# Tuning a nanobody against a HicB family antitoxin

The target is a type II toxin-antitoxin system HicB family antitoxin from Chloroflexota.

Target sequence: MEQTFEATIEKRDKWYIGWVDAVPGAFSQGKTIKEVEENLKEAVQLILESQRELRDKGTGGEIVKRKIQVQV

Starting nanobody (VHH): QVQLQESGGGLVQPGGSLRLSCAASGFTLDDAIMSWVRQAPGEGREWVSDIHAFQDFTFYADSVKGRFTIARDNVKNTLYLLMDSLKSDDTAVYYCARHKKGVIVRMGSGFAHWGQGTQVTVSS

Folding the sequences together gives this model.
Amino acid sequence: MEQTFEATIEKRDKWYIGWVDAVPGAFSQGKTIKEVEENLKEAVQLILESQRELRDKGTGGEIVKRKIQVQV
Amino acid sequence: QVQLQESGGGLVQPGGSLRLSCAASGFTLDDAIMSWVRQAPGEGREWVSDIHAFQDFTFYADSVKGRFTIARDNVKNTLYLLMDSLKSDDTAVYYCARHKKGVIVRMGSGFAHWGQGTQVTVSS
Repeated sequence: MEQTFEATIEKRDKWYIGWVDAVPGAFSQGKTIKEVEENLKEAVQLILESQRELRDKGTGGEIVKRKIQVQV
Repeated sequence: QVQLQESGGGLVQPGGSLRLSCAASGFTLDDAIMSWVRQAPGEGREWVSDIHAFQDFTFYADSVKGRFTIARDNVKNTLYLLMDSLKSDDTAVYYCARHKKGVIVRMGSGFAHWGQGTQVTVSS
């Protein structure tokens, strides 16, 4: 399933850095915006696959949804 | 062929210092994203520090900030980890790792190549 994420890309001198706010830990670098986008796709995939693996180890128990307050 | 070879580990007393080296061959360090990752006995791998491509931006895990320094010598194609104020909790095998090109992900799947590791033991 294909999903869309908003990427933030910032120019640094002769290169670019990119990240996705919705996916903490997904960063990339490249010499062009296109390269940063491609590398960022891989970074996001790696993080989401790791998170999905943890969820898939669940066995279909009862689900309860709660809101929590966190100091940031 | 990409190869990473760590050295400089050893036995040291708490409060002591060590310098780890990682000799790289098959690629140049100056355009690579490089990390140090450690594994304590019976534990998973823990990312320690990285240095980014293009500029020498350096980053550290909270557990080592202010004590460890990552550095790169592009002439010798060698990555370093300067470790000061060592504690027993720093005891681990330390690995040099090259990230997948342009990918700044500090988990195992984000790394393309690994060294063999060097043992650091901090005990009194």

The site has a strand side and a helical side. On the first, target Phe27, Ser28 and Gln29 form a strand near the loop residue Trp15. On the second, the target presents Asn39, Glu42, Ala43, Leu46, Ile47 and Ser50. The binder's CDR2 loop sits by Trp15 and Gln29, while its CDR3 loop pairs with the strand and reaches across the helix.

Numbering runs sequentially along each chain and follows no antibody scheme. All structures and binding effects here are computed estimates that have not been tested by experiment. Each design mutates the reference, meaning the best design so far, beginning with the starting nanobody.

## The target strand and its neighbors

Q: Binder Gly102, in CDR3, makes a backbone-to-backbone hydrogen bond with target Gln29. What does Gly102→Gln do?

A: Predicted affinity decreases, and the model cannot place the binder with confidence. A backbone this close to the target strand may leave little room for a side chain.

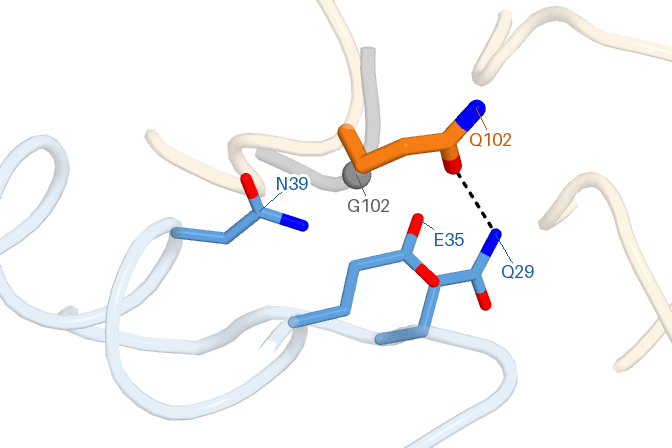
Gly102→Gln, with the old residue in gray, the new side chain in orange, and target Gln29, Glu35 and Asn39 in blue. Dashes in these pictures mark polar contacts in a single prediction; the text goes by what most predictions agree on, which may be fewer bonds.

Q: In CDR2, binder Phe54 rests against target Trp15, Gln29, Gly30 and Lys31. How does Phe54→Arg fare?

A: Predicted binding is about unchanged, so the reference keeps Phe54. Arginine retains only the Trp15 contact. Binder Phe57 moves from Trp15 to target Arg12, and binder Ile104 leaves Gln29. Meanwhile, binder Gln55 gains hydrogen bonds to Gln29 and the Arg12 backbone, which may offset the losses.

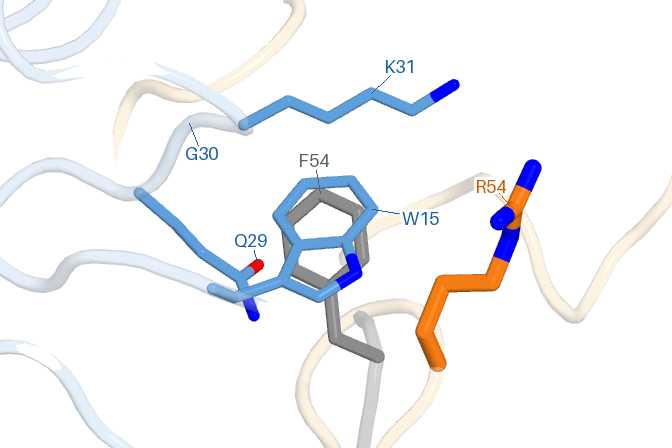
Phe54→Arg beside target Trp15, Gln29, Gly30 and Lys31.

Q: Binder Ile104, in CDR3, lies along target Phe27, Ser28 and Gln29, its backbone hydrogen-bonded to that of Phe27. What follows from Ile104→Asp?

A: This design is expected to be a weaker binder. No reliable pose emerges, but a short, charged side chain probably covers the strand poorly and is costly to remove from water.

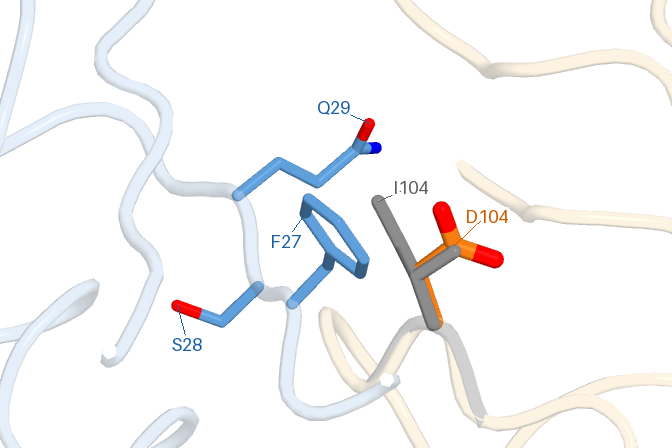
Ile104→Asp with target Phe27, Ser28 and Gln29.

## The helical face

Q: Binder Lys100, in CDR3, forms a salt bridge with target Glu42. What happens with Lys100→Phe?

A: Predicted affinity holds roughly steady, and Lys100 stays. Phenylalanine gives up the salt bridge and only grazes target Leu46, while binder Gln55 gains a hydrogen bond to target Asp13. The bridge seems dispensable, as is common when water competes for both charges.

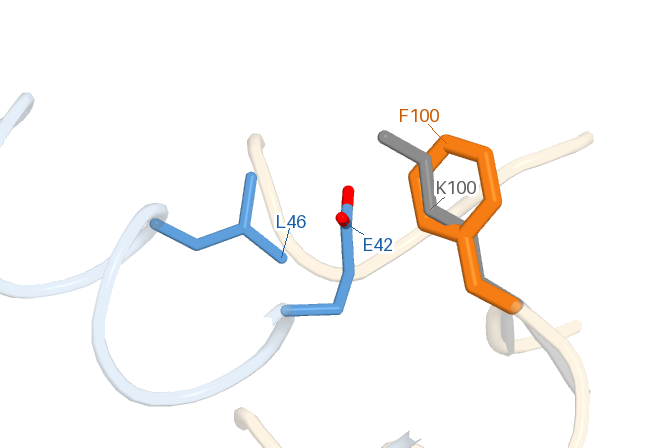
Lys100→Phe near target Glu42 and Leu46.

Q: Further along CDR3, binder Val105 nestles against target Ala43 and Ile47. What is the effect of Val105→Glu?

A: Predicted binding is reduced, and the arrangement of the complex becomes uncertain. These nonpolar target side chains likely offer a carboxylate nothing in exchange for the water it must shed.

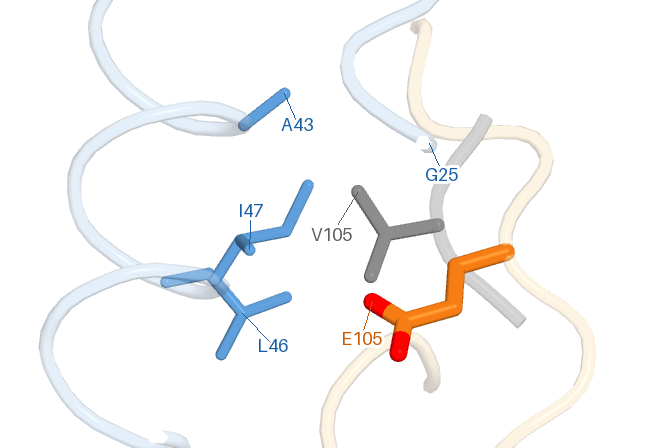
Val105→Glu with target Gly25, Ala43, Leu46 and Ile47.

## Trp15 and the surface under CDR3

Q: Binder Gln55, in CDR2, only brushes target Trp15. How does Gln55→Asp compare?

A: Predicted affinity increases, and this design becomes the reference. Asp55 settles against Trp15, while binder Phe57 loses its contact there. The shorter side chain may fit more easily beside the tryptophan ring.

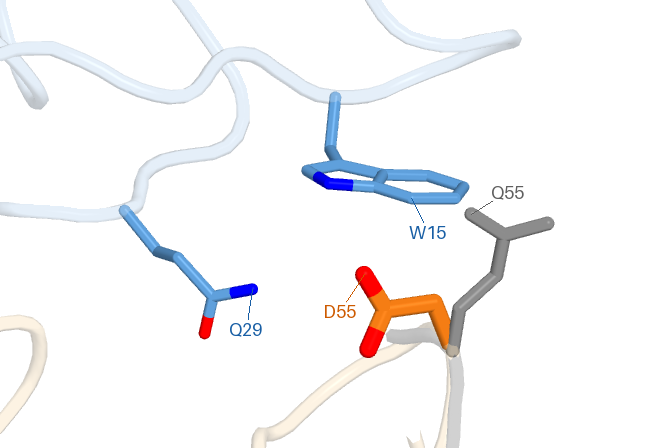
Gln55→Asp beside target Trp15 and Gln29.

Q: Binder Ile104 covers target Phe27, Ser28 and Gln29 and bonds to the Phe27 backbone. What does Ile104→Leu bring?

A: Predicted affinity decreases. Leucine keeps the same partners and the same hydrogen bond, so the contacts do not explain the result. One possibility is that isoleucine, which branches next to the backbone, better supports the extended shape needed for strand pairing.

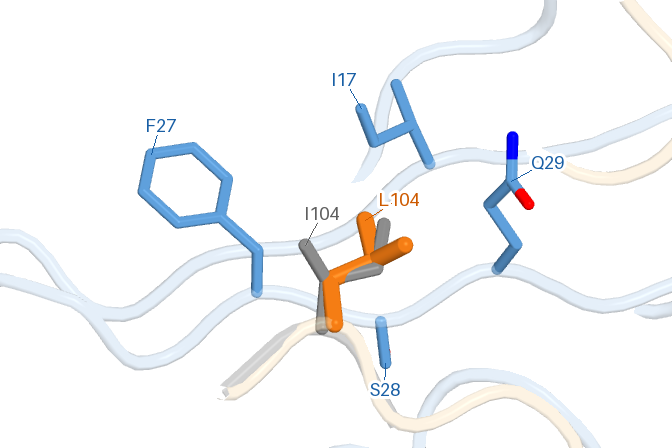
Ile104→Leu with target Ile17, Phe27, Ser28 and Gln29.

Q: Binder Gly102 meets target Gln29 backbone to backbone. What about a nonpolar side chain here, with Gly102→Leu?

A: Predicted binding is greatly reduced, with no dependable placement of the binder. Since polar glutamine also loses ground, the difficulty is more plausibly space or backbone shape than polarity.

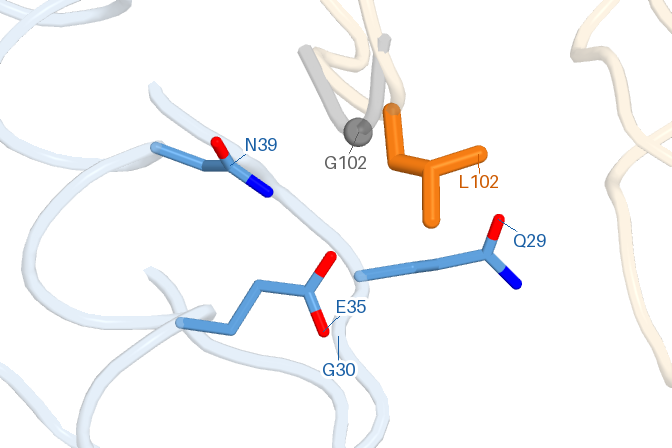
Gly102→Leu near target Gln29, Gly30, Glu35 and Asn39.

Q: Gly102→Thr puts a smaller, polar side chain at that same binder position opposite target Gln29. What is the result?

A: A much weaker binder is expected, and the pose is again unresolved. The position may need glycine itself, which fits tight spaces and adopts backbone angles that strain other residues.

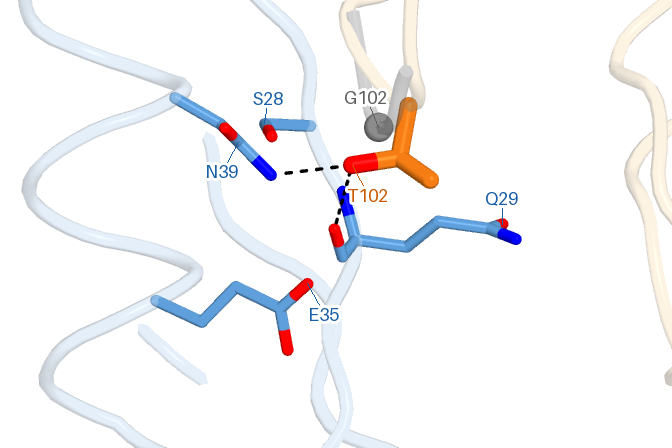
Gly102→Thr near target Ser28, Gln29, Glu35 and Asn39.

Q: Binder Val105 contacts target Ala43 and Ile47. How does the interface respond to Val105→Ala?

A: Predicted affinity decreases sharply, and the model settles on no convincing complex. Alanine is nonpolar but probably too short to fill the space. Together with the glutamate design, this suggests that both size and hydrophobicity matter.

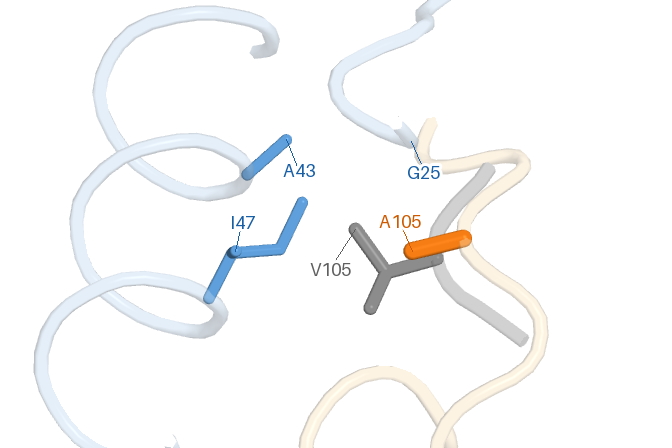
Val105→Ala with target Gly25, Ala43 and Ile47.

## The CDR2 side

Q: Binder Asp55 lies against target Trp15. What happens when Asp55→Trp brings in another aromatic ring system?

A: Predicted binding is strongly reduced, and no trustworthy pose remains. Aromatic rings can stack when space and orientation allow, but this position may lack the room.

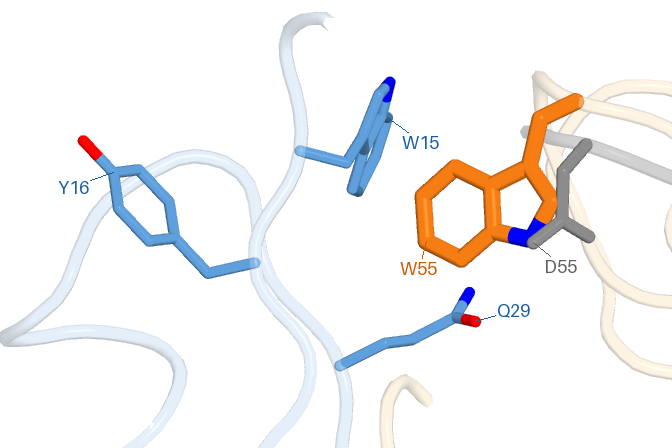
Asp55→Trp beside target Trp15, Tyr16 and Gln29.

Q: Asp55→Tyr offers target Trp15 a ring with a hydroxyl in place of the binder's carboxylate. How does it do?

A: It too is expected to be a far weaker binder, with an uncertain placement. Among the residues tried at position 55, the compact aspartate does best, though size and charge cannot be separated as causes.

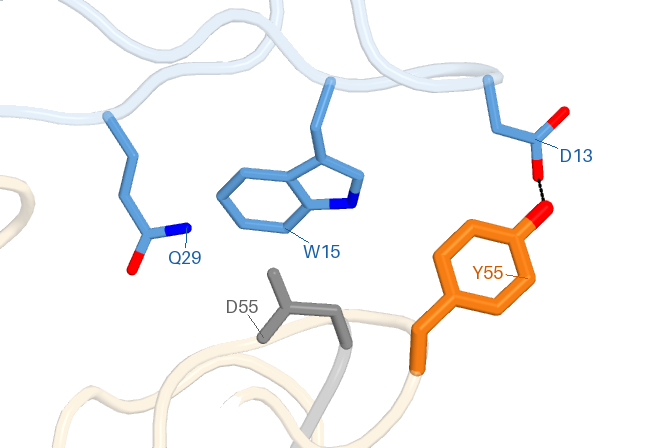
Asp55→Tyr beside target Asp13, Trp15 and Gln29.

Q: Binder Phe54 spans target Trp15, Gln29, Gly30 and Lys31. What does Phe54→Leu change?

A: Predicted affinity decreases. Leucine reaches only Trp15. Arginine gives up the same contacts at no clear cost, but that design, which still has Gln55, gains hydrogen bonds elsewhere. Here nothing appears to make up for the ring's broad coverage.

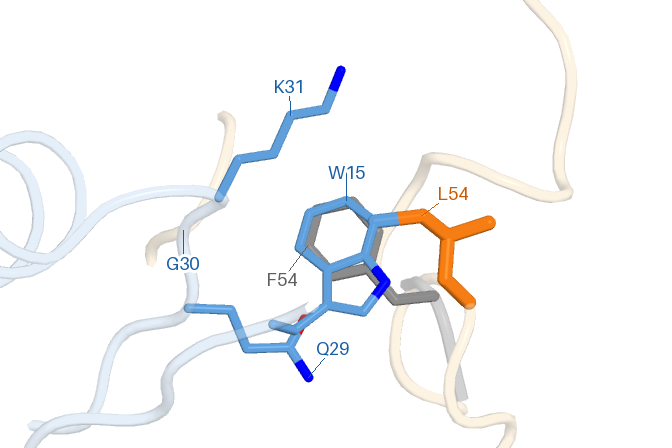
Phe54→Leu with target Trp15, Gln29, Gly30 and Lys31.

## The two flanks of the site

Q: Binder Met107, in CDR3, leans on target Ile47 and Ser50 in the helix. What comes of Met107→Ile?

A: Predicted binding is improved, and Ile107 joins Asp55 in the reference. Isoleucine makes only glancing contact with target Leu46, Ile47 and Ser50, so closer packing does not account for the gain. A less flexible side chain might help the loop hold its shape.

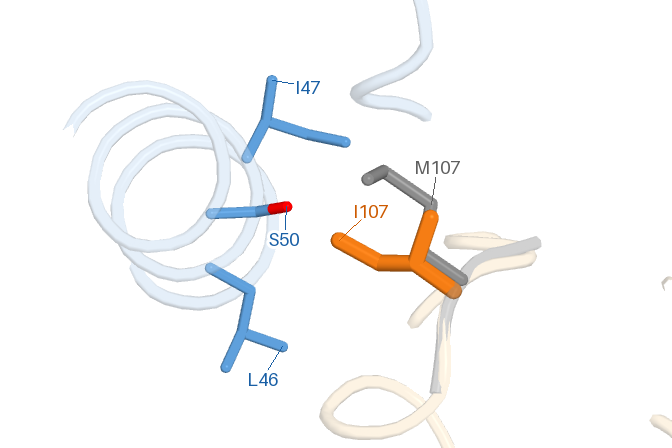
Met107→Ile near target Leu46, Ile47 and Ser50.

Q: In the current reference, binder His52 of CDR2 just skims target Gln29. What does His52→Leu do?

A: Predicted affinity increases greatly, and Leu52 is carried forward in the new reference. Leucine fits against target Trp15 and Gln29. Binder Asp55 gains a hydrogen bond to Trp15, and binder Phe57 now contacts target Arg12 and Trp15. A nonpolar residue here seems to let CDR2 close around the tryptophan. That apparently outweighs the losses in CDR3, where Lys100 gives up its salt bridge to target Glu42 and Ile104 its contact with Gln29.

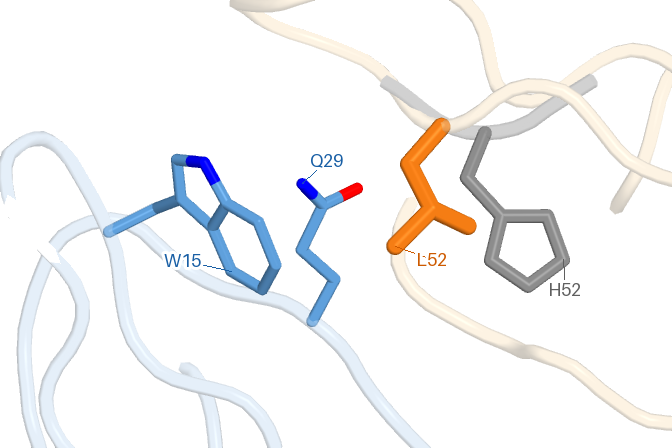
His52→Leu beside target Trp15 and Gln29.

## CDR3 between strand and helix

Q: Binder Val103 sits against target Glu42 and Ala43. What is the outcome of Val103→Tyr?

A: Predicted binding is greatly reduced. Tyrosine keeps those partners and adds target Ser28, Asn39 and Leu46, and the backbone of binder Gly102 gains a hydrogen bond to Asn39. However, binder Phe54 loses target Gln29 and binder Ile104 loses Ser28. The large ring may wedge other residues away from the strand, so touching more of the target need not mean fitting it better.

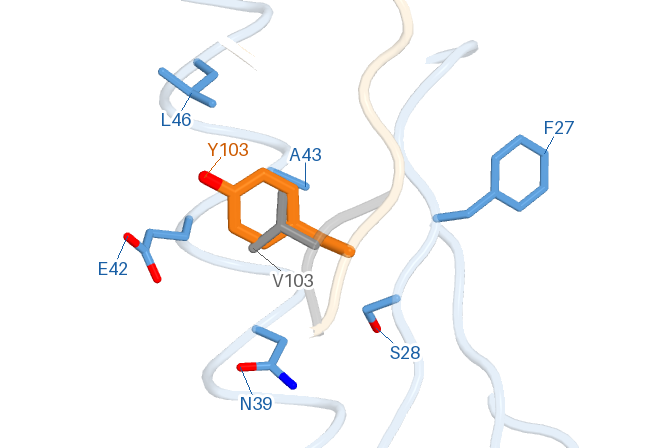
Val103→Tyr among target Phe27, Ser28, Asn39, Glu42, Ala43 and Leu46.

Q: Binder Ile104 now contacts target Phe27 and Ser28 and still bonds to the Phe27 backbone. How does Ile104→Tyr fare?

A: A far weaker binder is expected. Tyrosine keeps the hydrogen bond and the Phe27 contact but loses Ser28, and binder Leu52 parts from target Trp15. The Lys100 salt bridge returns, and binder Val103 and Ile107 gain target Asn39 and Leu46, respectively. The binder may be tilting toward the helix at the strand side's expense. Like aspartate and leucine, tyrosine also lacks isoleucine's branch next to the backbone.

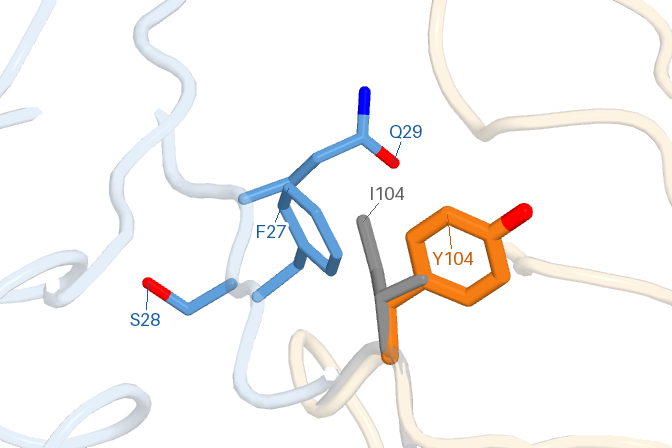
Ile104→Tyr with target Phe27, Ser28 and Gln29.

Q: Val103→Leu adds one carbon where the binder meets target Glu42 and Ala43. What difference does it make?

A: Predicted binding is essentially unchanged, so Val103 stays. Leucine keeps both partners and adds target Asn39, while binder Ile104 gains target Ile17 and binder Ile107 gains target Ile47. The position seems to accept modest growth, though not a tyrosine ring.

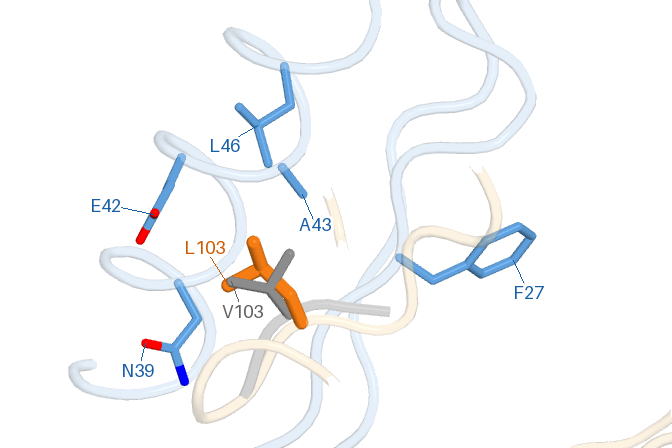
Val103→Leu among target Phe27, Asn39, Glu42, Ala43 and Leu46.

Q: Binder Gly110, late in CDR3, has only faint contact with target Leu46. What does Gly110→Ala do?

A: Predicted affinity decreases steeply. Alanine still scarcely reaches Leu46. Binder Phe57 loses target Arg12, while the Lys100 salt bridge returns and binder Ile104 and Ile107 gain target Gln29 and Ile47, respectively. These shifts do not explain so large a drop. Glycine may permit a turn in the loop that alanine strains.

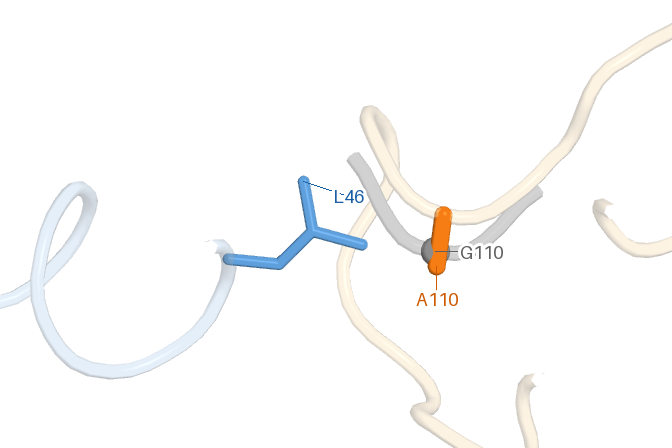
Gly110→Ala near target Leu46.

## The whole interface

The best design overall is His52→Leu + Gln55→Asp + Met107→Ile. It is expected to be a much stronger binder than the starting nanobody, and its interface is modeled with confidence.

Final sequence: QVQLQESGGGLVQPGGSLRLSCAASGFTLDDAIMSWVRQAPGEGREWVSDILAFDDFTFYADSVKGRFTIARDNVKNTLYLLMDSLKSDDTAVYYCARHKKGVIVRIGSGFAHWGQGTQVTVSS

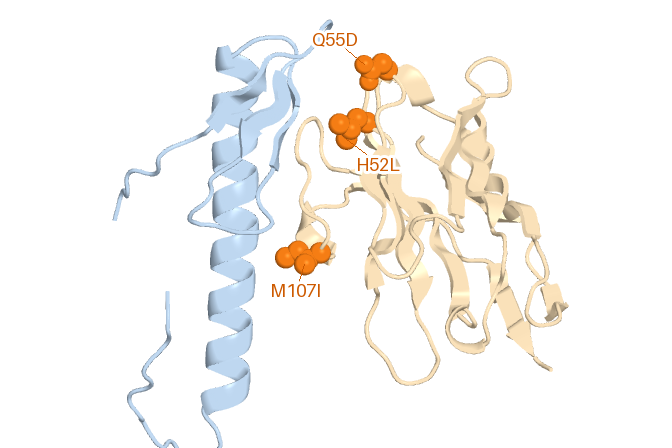
The final complex, with the target in pale blue, the binder in pale orange, and the side chains that differ from the start as orange spheres.

In CDR3, the predictions favor a closely fitted stretch from position 102 to 105. Binder Gly102 and Ile104 pair with the backbone of target Gln29 and Phe27, and every replacement tried at either lowers predicted affinity. Against the target helix, position 103 suits a modest aliphatic side chain, valine or leucine, and position 105 prefers valine to a smaller or acidic residue. Isoleucine is favored over methionine at 107, and glycine over alanine at 110, although both touch the target only lightly. The Lys100 salt bridge appears optional.

In CDR2, the predictions favor surrounding target Trp15 and Gln29: a nonpolar Leu52, a backbone hydrogen bond from Ala53 to Gln29, the broad ring of Phe54, and a compact Asp55 that hydrogen-bonds to Trp15, with Phe57 alongside. They argue against large aromatics at binder positions 55, 103 and 104, negative charge at 104 and 105, and replacing the glycine at 102 or 110.